# Substitutions in a nanobody against TonB

The target was the energy transducer TonB from an Acetobacteraceae bacterium.

Target sequence: MILGTGRVEGAVSRGVTRIDQRPPTYPYESRLRNEEGTVVLVLRVGTRGQVVDVQLLTSSGYRRLDAQAMQDAWTWRFNPKVENGQPVEATVRAPVTFRLTR

Starting nanobody, numbered sequentially along the chain: QVQLQESGGGLVQPGGSLRLSCAASGSGDPLDLMGWYRQVPGKERELVATISVEGNPHFADSARGRFTISRGNAKNTVYLQMNNLKPEDTAVYYCWSLDVSTGTGPTWGQGTQVTVSS

The predicted pose of the binder on its target:
């Protein structure tokens, strides 16, 4: 960012980003029952890019979808947040949308 | 209000096996997710395994192939069978459960120590 002609700090700062972009697992029973919606999760991403906590912020309206989204979120991997050259814990808001094809 | 009680930890030699058990009380319905995390002092906790109310498991890479997970929905119990244990499996293992109807995060147990050392 500020990398002109001046001395650059020895540290890099960047936000957390998700490494994998797999679509959510759609529960079979949810497909049969035409359940759709968006689950909004709050994740804590640790210094190694692993998810260390998952909280439900907004329900999809369907328990099965909510649980599936939370189970999938524990498997996600991130590039960790970096401040001054050090990986730090970050909080990430993650919407997960379940939509049946038309 | 869900409460979790772990058991089954202990000292074991490399290559050995342990079975962890956890019972949840305070819920009449099967919990949406149950599972296990572990934490080495001074490090962040990490996932070991989860299992859904339908019995669908997920394992961390470090556990896949060596550990299995099962649950009893009638009593909200979860079990972690750990085989071929290695020194790097030494950690405090926490039972973990989620009831999505509460709108809050998961409930954690107090932990049980697993030590793998010769």
């Amino acid at each position: 960012m500020i990398l002109g002609t001046g001395r650059v700090e020895g540290a890099v700062s960047r936000g957390v980003t998700r490494i994998d972009q797999r679509p959510p697992t759609y529960p079979y029973e949810s497909r049969l029952r035409n359940e759709e919606g968006t689950v909004v999760l709050v994740l804590r991403v640790g210094t190694r890019g692993q998810v260390v906590d998952v909280q439900l912020l907004t329900s999809s309206g369907y328990r099965r979808l909510d649980a599936q989204a939370m189970q999938d979120a524990w498997t996600w991997r991130f590039n960790p947040k970096v401040e001054n050259g050090q990986p730090v814990e970050a909080t990430v808001r993650a919407p997960v949308t379940f939509r049946l094809t038309r | 209000q869900v409460q979790l009680q772990e058991s089954g930890g202990g000292l074991v030699q490399p290559g050995g096996s342990l079975r962890l058990s956890c019972a949840a009380s305070g819920s009449g319905d099967p919990l949406d997710l149950m599972g296990w995390y572990r934490q080495v002092p001074g490090k962040e906790r990490e996932l070991v395994a989860t299992i859904s109310v339908e019995g669908n498991p997920h394992f961390a890479d470090s556990a896949r192939g060596r550990f299995t997970i099962s649950r009893g929905n009638a009593k909200n119990t979860v079990y972690l069978q750990m085989n071929n244990l290695k020194p790097e499996d030494t950690a405090v293992y926490y039972c973990w459960s989620l009831d999505v109807s509460t709108g809050t995060g998961p409930t954690w147990g107090q932990g049980t120590q697993v030590t793998v050392s010769s």

All structures and binding effects here were computed and would need confirming by experiment.

## Trial 1: aspartate 32 to arginine, threonine 50 to serine

Relative to the starting design, changing aspartate 32 to arginine and threonine 50 to serine gave worse predicted binding. The pair reversed a charge in CDR1 and removed a methyl group in CDR2. Neither design had a reliable placement on TonB, so contacts could not explain the loss.

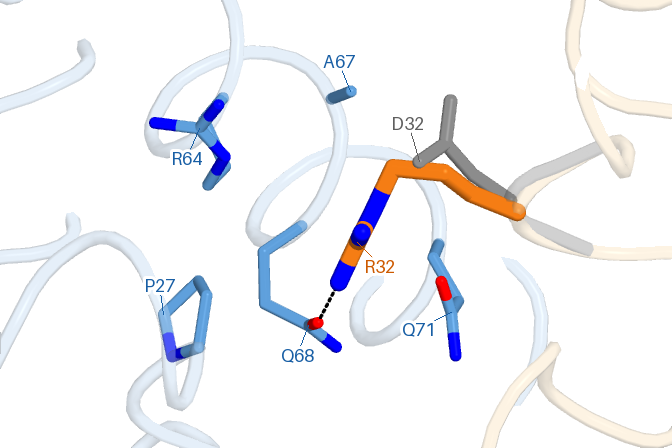
Aspartate 32 to arginine near target Arg64, Gln68 and Gln71, with the old binder overlaid on the new pose (old side chain gray, new orange, target residues blue). Only one of the repeated predictions is pictured each time, with dashes for its possible hydrogen bonds; the text goes by what most predictions agree on, which may be fewer bonds.

## Trial 2: leucine 98 to valine, valine 100 to phenylalanine

After leucine 98 to valine and valine 100 to phenylalanine, TonB was predicted to be bound less well than by the starting design. One hydrophobic CDR3 side chain shrank and another became aromatic, but the binding mode remained uncertain and neither could be blamed alone.

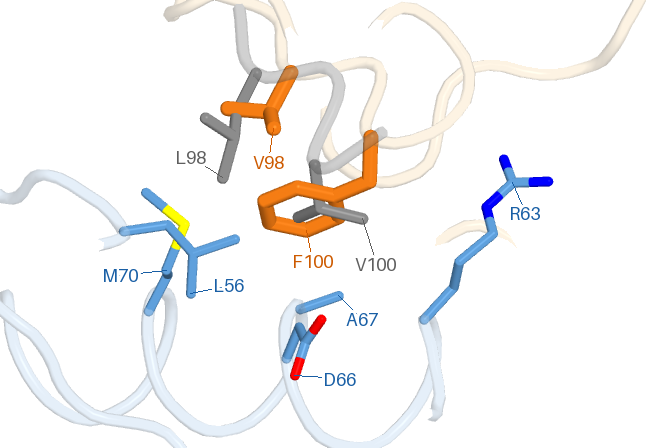
Leucine 98 to valine and valine 100 to phenylalanine, near target Arg63 and Met70.

## Trial 3: aspartate 99 to serine

Aspartate 99 to serine was a setback for predicted binding. It traded a CDR3 carboxylate for a neutral hydroxyl, but without a dependable pose, the role of that charge was unclear.

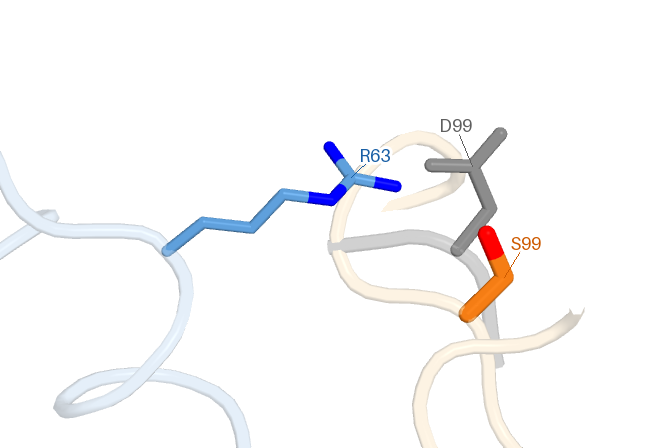
Aspartate 99 to serine, beside target Arg63.

## Trial 4: serine 52 to arginine

With serine 52 changed to arginine, the binder was expected to grip TonB far more tightly than the starting design did. A well-defined complex emerged, in which Arg52 of CDR2 lay against the target's helical Gln68 and Gln71 and hydrogen-bonded to both. The longer side chain probably reached a surface that serine could not cover. This became the best design so far.

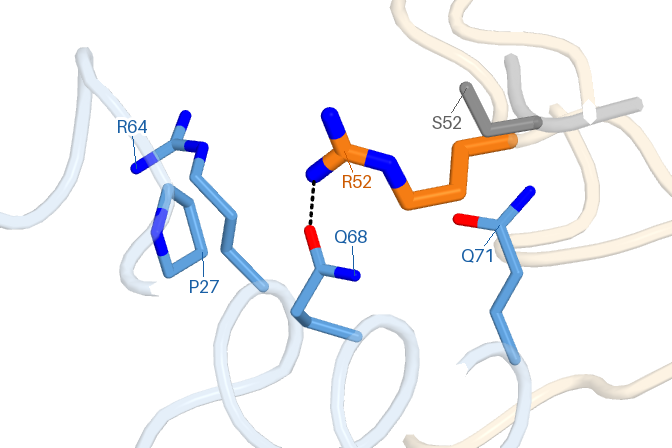
Serine 52 to arginine, with target Gln68 and Gln71.

## Trial 5: asparagine 56 to tyrosine

The prediction placed asparagine 56 to tyrosine about level with the best design so far. This CDR2 position made a backbone hydrogen bond to target Gln71 with either side chain, and the ring found no new partner. The binder kept Asn56.

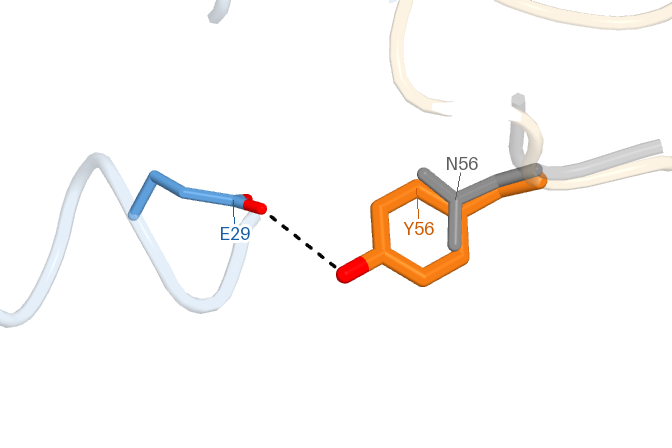
Asparagine 56 to tyrosine, with target Glu29.

## Trial 6: proline 106 to aspartate

When proline 106 was changed to aspartate, modelled binding weakened sharply. Binder Pro106 had only grazed target Val54 and Gln55, yet the variant lost its defined pose. Such light contact could hardly explain the drop; proline may instead have held CDR3 in a useful shape.

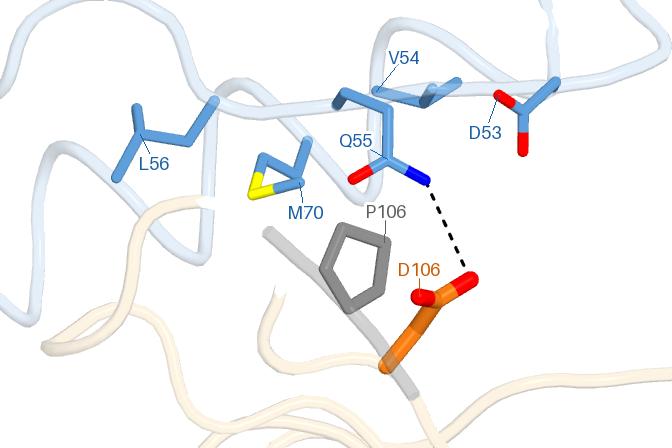
Proline 106 to aspartate, near target Asp53, Val54 and Gln55.

## Trial 7: threonine 50 to histidine

Compared with the best design so far, threonine 50 to histidine was predicted to bind far worse. Thr50 in CDR2 had hydrogen-bonded to target Gln71, whereas the variant could not be placed reliably. The imidazole ring was perhaps too bulky for a site suited to a small hydroxyl-bearing side chain.

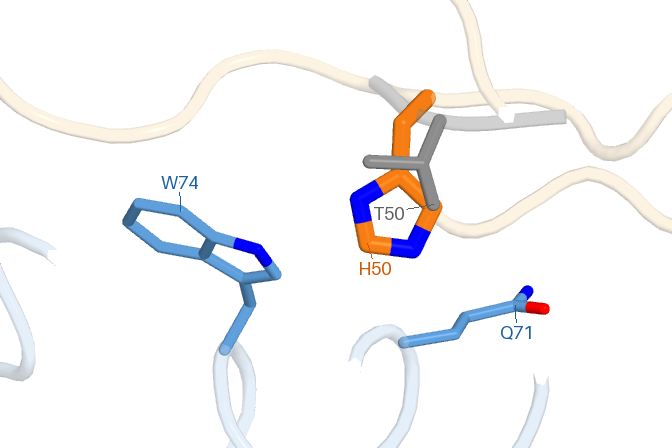
Threonine 50 to histidine, with target Gln71 and Trp74.

## Trial 8: proline 106 to glutamate

Following proline 106 to glutamate, TonB was expected to be held far more weakly than by the best design so far. The glancing contact with target Val54 and Gln55 again gave way to an uncertain pose. Both acids removed proline's backbone constraint and may have brought negative charge near target Asp53, so either effect could have been responsible.

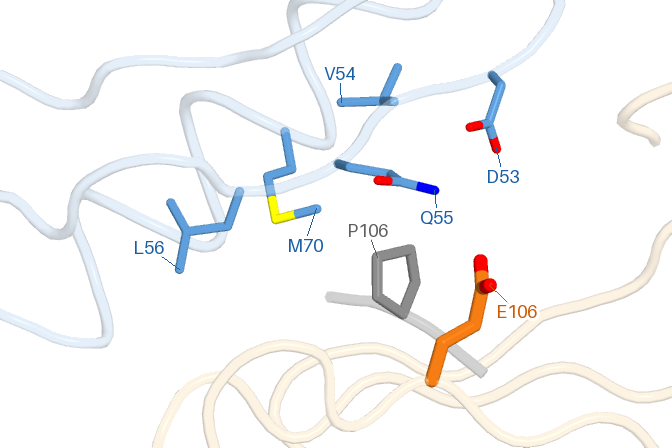
Proline 106 to glutamate, near target Asp53, Val54 and Gln55.

## Trial 9: aspartate 32 to glutamate, arginine 52 to leucine

Introduced together, aspartate 32 to glutamate and arginine 52 to leucine were roughly neutral for predicted binding. Binder Glu32 kept the salt bridge to target Arg63 and added packing against it and Ala67. Binder Leu52 gave up arginine's hydrogen bonds but covered target Ala67, Gln68 and Gln71.

Elsewhere, binder Asp29 gained a salt bridge to target Arg63, while framework Glu44 lost contacts with target Gly46 and Thr47. Covering the helix may have mattered more than positive charge at position 52, although the substitutions could have offset each other. Neither was kept.

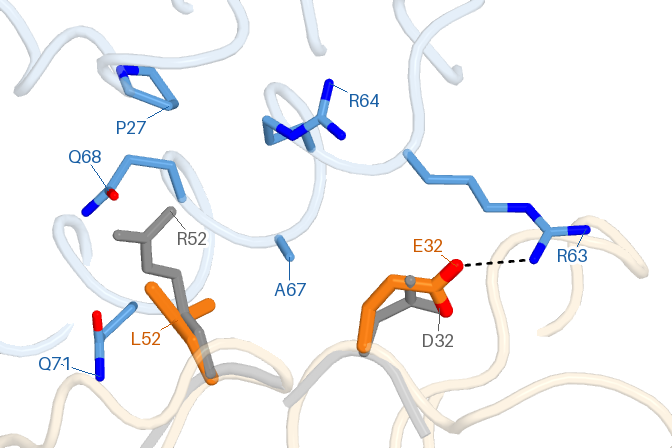
Aspartate 32 to glutamate and arginine 52 to leucine, with target Arg63, Ala67, Gln68 and Gln71.

## Trial 10: proline 30 to valine

Once proline 30 was changed to valine, the modelled grip was about as tight as that of the best design so far. Either side chain at this CDR1 position merely brushed target Arg63, which suggested a peripheral site. The proline stayed.

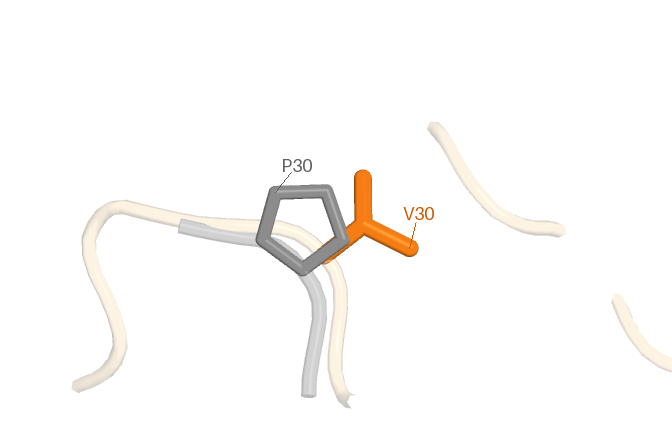
Proline 30 to valine, with no target residue close enough to draw.

## Trial 11: histidine 58 to lysine, valine 100 to leucine

The computation put histidine 58 to lysine with valine 100 to leucine far above the best design so far. In CDR2, His58 had rested against target Gln71 and Thr75. Lysine kept the Gln71 contact, while its long, positively charged side chain formed a salt bridge with target Asp72 and a hydrogen bond with target Thr25. In CDR3, Val100 had contacted only target Arg63, whereas the longer leucine also reached Asp66 and Ala67.

Binder Leu47 settled against target Thr75, and binder Lys43 no longer sat near the like-charged target Arg48, though binder Asp99 lost its salt bridge to target Arg63. Both substitutions plausibly helped, but their shares could not be separated. Both were carried forward.

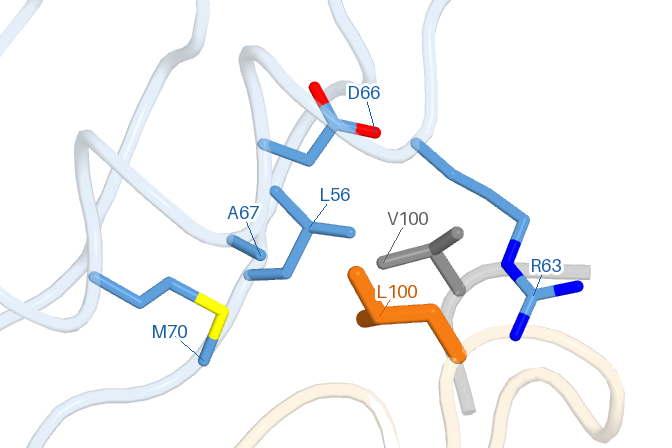
Valine 100 to leucine, with target Arg63, Asp66 and Ala67.

## Trial 12: asparagine 56 to glutamate

On changing asparagine 56 to glutamate, predicted binding weakened. The backbone hydrogen bond to target Gln71 survived, and the binder even gained contacts, including a salt bridge from its Asp99 to target Arg63. The contacts therefore did not explain the loss. Since neutral tyrosine had been tolerated earlier, the added charge was a possible cause.

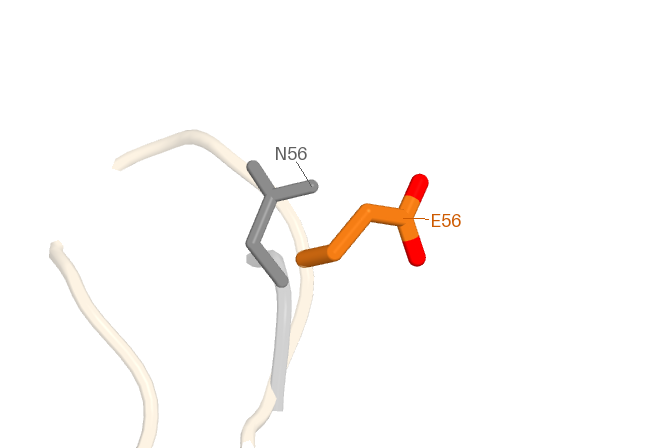
Asparagine 56 to glutamate, with no target residue near enough to show.

## Trial 13: leucine 33 to phenylalanine, leucine 100 to tyrosine

Against the best design so far, leucine 33 to phenylalanine with leucine 100 to tyrosine gave far worse computed binding. Binder Leu33 had lain against target Gln71, and binder Leu100 against target Arg63, Asp66 and Ala67. With both made aromatic, no dependable pose remained. Either ring, or both, may have crowded the helix.

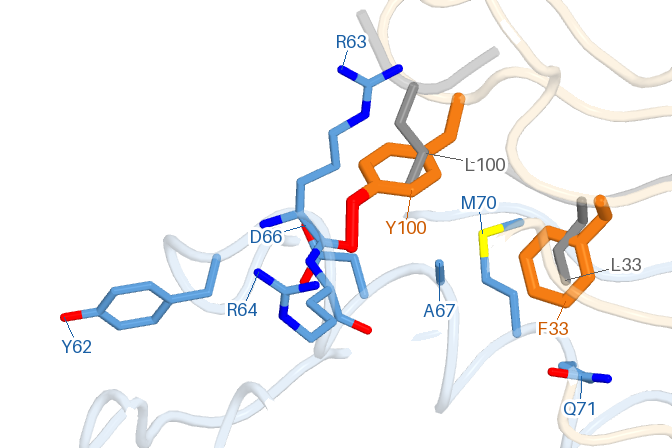
Leucine 33 to phenylalanine and leucine 100 to tyrosine, with target Arg63, Asp66, Ala67 and Gln71.

## Trial 14: arginine 52 to glutamate, leucine 98 to isoleucine

After arginine 52 to glutamate and leucine 98 to isoleucine, TonB was predicted to be bound far less well than by the best design so far. Binder Arg52 had engaged target Gln68 and Gln71, and binder Leu98 had leaned on target Met70; the variant's placement was uncertain. The charge reversal could have been responsible, as could isoleucine's branching close to the backbone.

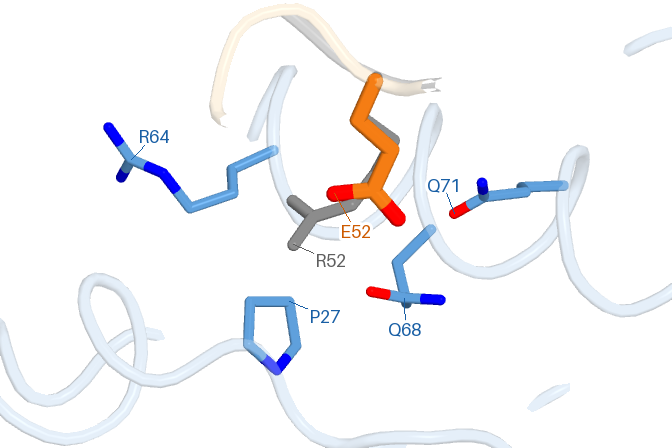
Arginine 52 to glutamate, overlaid on the earlier design's pose, with target Gln68 and Gln71.

## Trial 15: leucine 100 to methionine

Leucine 100 to methionine set modelled binding back. Methionine retained contact with target Arg63 and Asp66 but exchanged Ala67 for Met70. In the binder's framework, Tyr37 lost a hydrogen bond to target Trp74, and Arg45 lost a salt bridge to target Asp53. Branched leucine may have seated the nanobody better than the more flexible methionine.

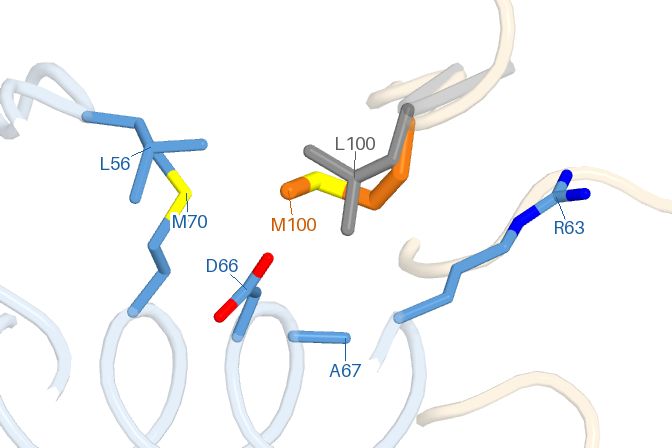
Leucine 100 to methionine, with target Arg63, Asp66, Ala67 and Met70.

## Trial 16: glycine 105 to arginine

With glycine 105 changed to arginine, the binder was expected to hold TonB more tightly than the best design so far did. Gly105 in CDR3 had scarcely reached Gln55 on a target strand, whereas arginine lay against it and formed a hydrogen bond.

The neighboring binder Thr104 gained a hydrogen bond to target Gln55 and a backbone-to-backbone one with target Leu56, and binder Asp99 recovered its salt bridge to target Arg63. Arginine seemed to help fasten the loop along the strand, and it was kept.

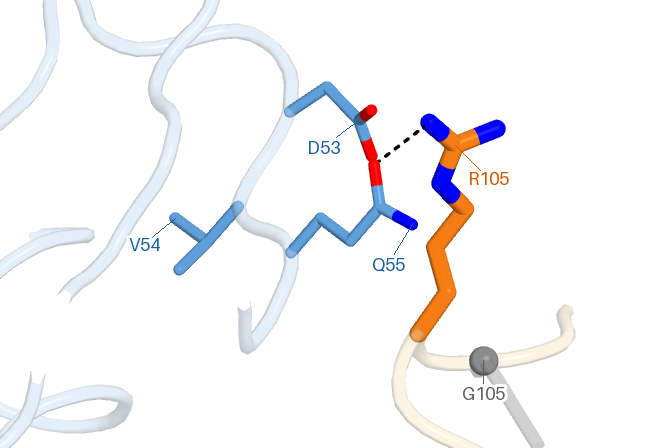
Glycine 105 to arginine, with target Asp53, Val54 and Gln55.

## Trial 17: serine 101 to tyrosine, threonine 104 to serine

The prediction ranked serine 101 to tyrosine with threonine 104 to serine below the best design so far. Binder Tyr101 pressed against target Arg63, which serine had only skimmed. Binder Ser104 still touched target Leu56 but lacked threonine's hydrogen bonds to Gln55 and the Leu56 backbone. Binder Arg105 and Arg45 also lost hydrogen bonds to that strand. Loosening there probably outweighed the new packing, though neither substitution was tested alone.

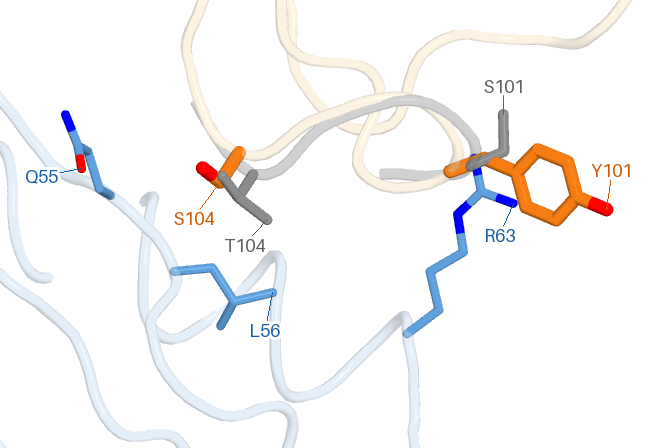
Serine 101 to tyrosine and threonine 104 to serine, with target Gln55, Leu56 and Arg63.

## Trial 18: leucine 33 to proline, aspartate 99 to glutamate

When leucine 33 to proline and aspartate 99 to glutamate were introduced, predicted binding fell steeply. Binder Pro33 touched target Ala67 and Met70 as well as leucine's partner, Gln71. However, binder Glu99 found no stable partner, and target Arg63 lost its salt bridges to both binder positions 99 and 32. Proline may have distorted CDR1, or the longer acid may have fitted poorly.

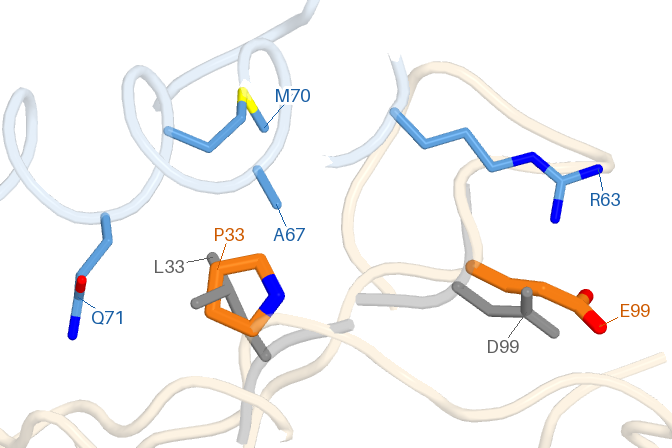
Leucine 33 to proline and aspartate 99 to glutamate, with target Arg63, Ala67, Met70 and Gln71.

## The resulting design

The best design overall came from trial 16 and combined serine 52 to arginine, histidine 58 to lysine, valine 100 to leucine and glycine 105 to arginine. It had a confidently modelled interface and was predicted to bind far better than the start.

Final sequence: QVQLQESGGGLVQPGGSLRLSCAASGSGDPLDLMGWYRQVPGKERELVATIRVEGNPKFADSARGRFTISRGNAKNTVYLQMNNLKPEDTAVYYCWSLDLSTGTRPTWGQGTQVTVSS

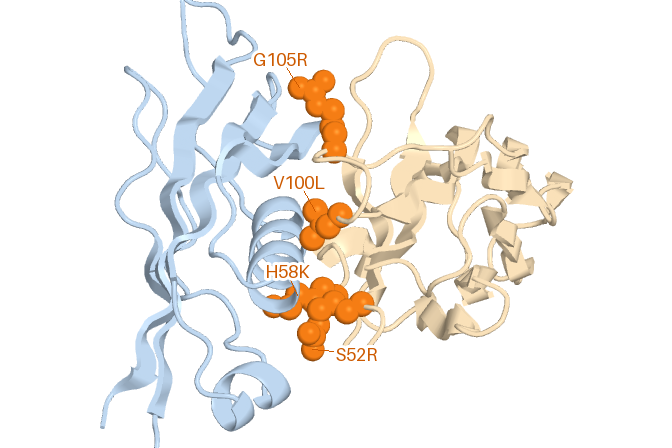
The whole final complex, with the target pale blue, the binder pale orange and side chains that differ from the start as orange spheres.

## What this target wants from a binder

The predictions favored a binder that covered the target helix from Arg63 to Thr75 and also held the strand from Val52 to Leu56. Along the helix, binder leucines 33, 98 and 100 supplied aliphatic packing, while framework Tyr37 and Leu47 joined Trp96 against target Trp74. Binder Asp32 and Asp99 paired with target Arg63, and binder Lys58 with target Asp72. Around target Gln68 and Gln71, the favored binder residues were a compact threonine at 50 and a longer side chain at 52, with arginine best supported and leucine tolerated alongside Glu32.

At the strand, the predictions favored hydrogen bonds from binder Thr104 and Arg105, a retained Pro106, and framework Arg45 paired with target Asp53. They disfavored acids at binder positions 56 and 106, histidine at 50, serine at 99 and methionine at 100. Aromatics at 33 and 100, proline at 33, arginine at 32, glutamate at 52 or 99, β-branched residues at 98 and serine at 50 or 104 also looked unfavorable, though only on the evidence of paired substitutions.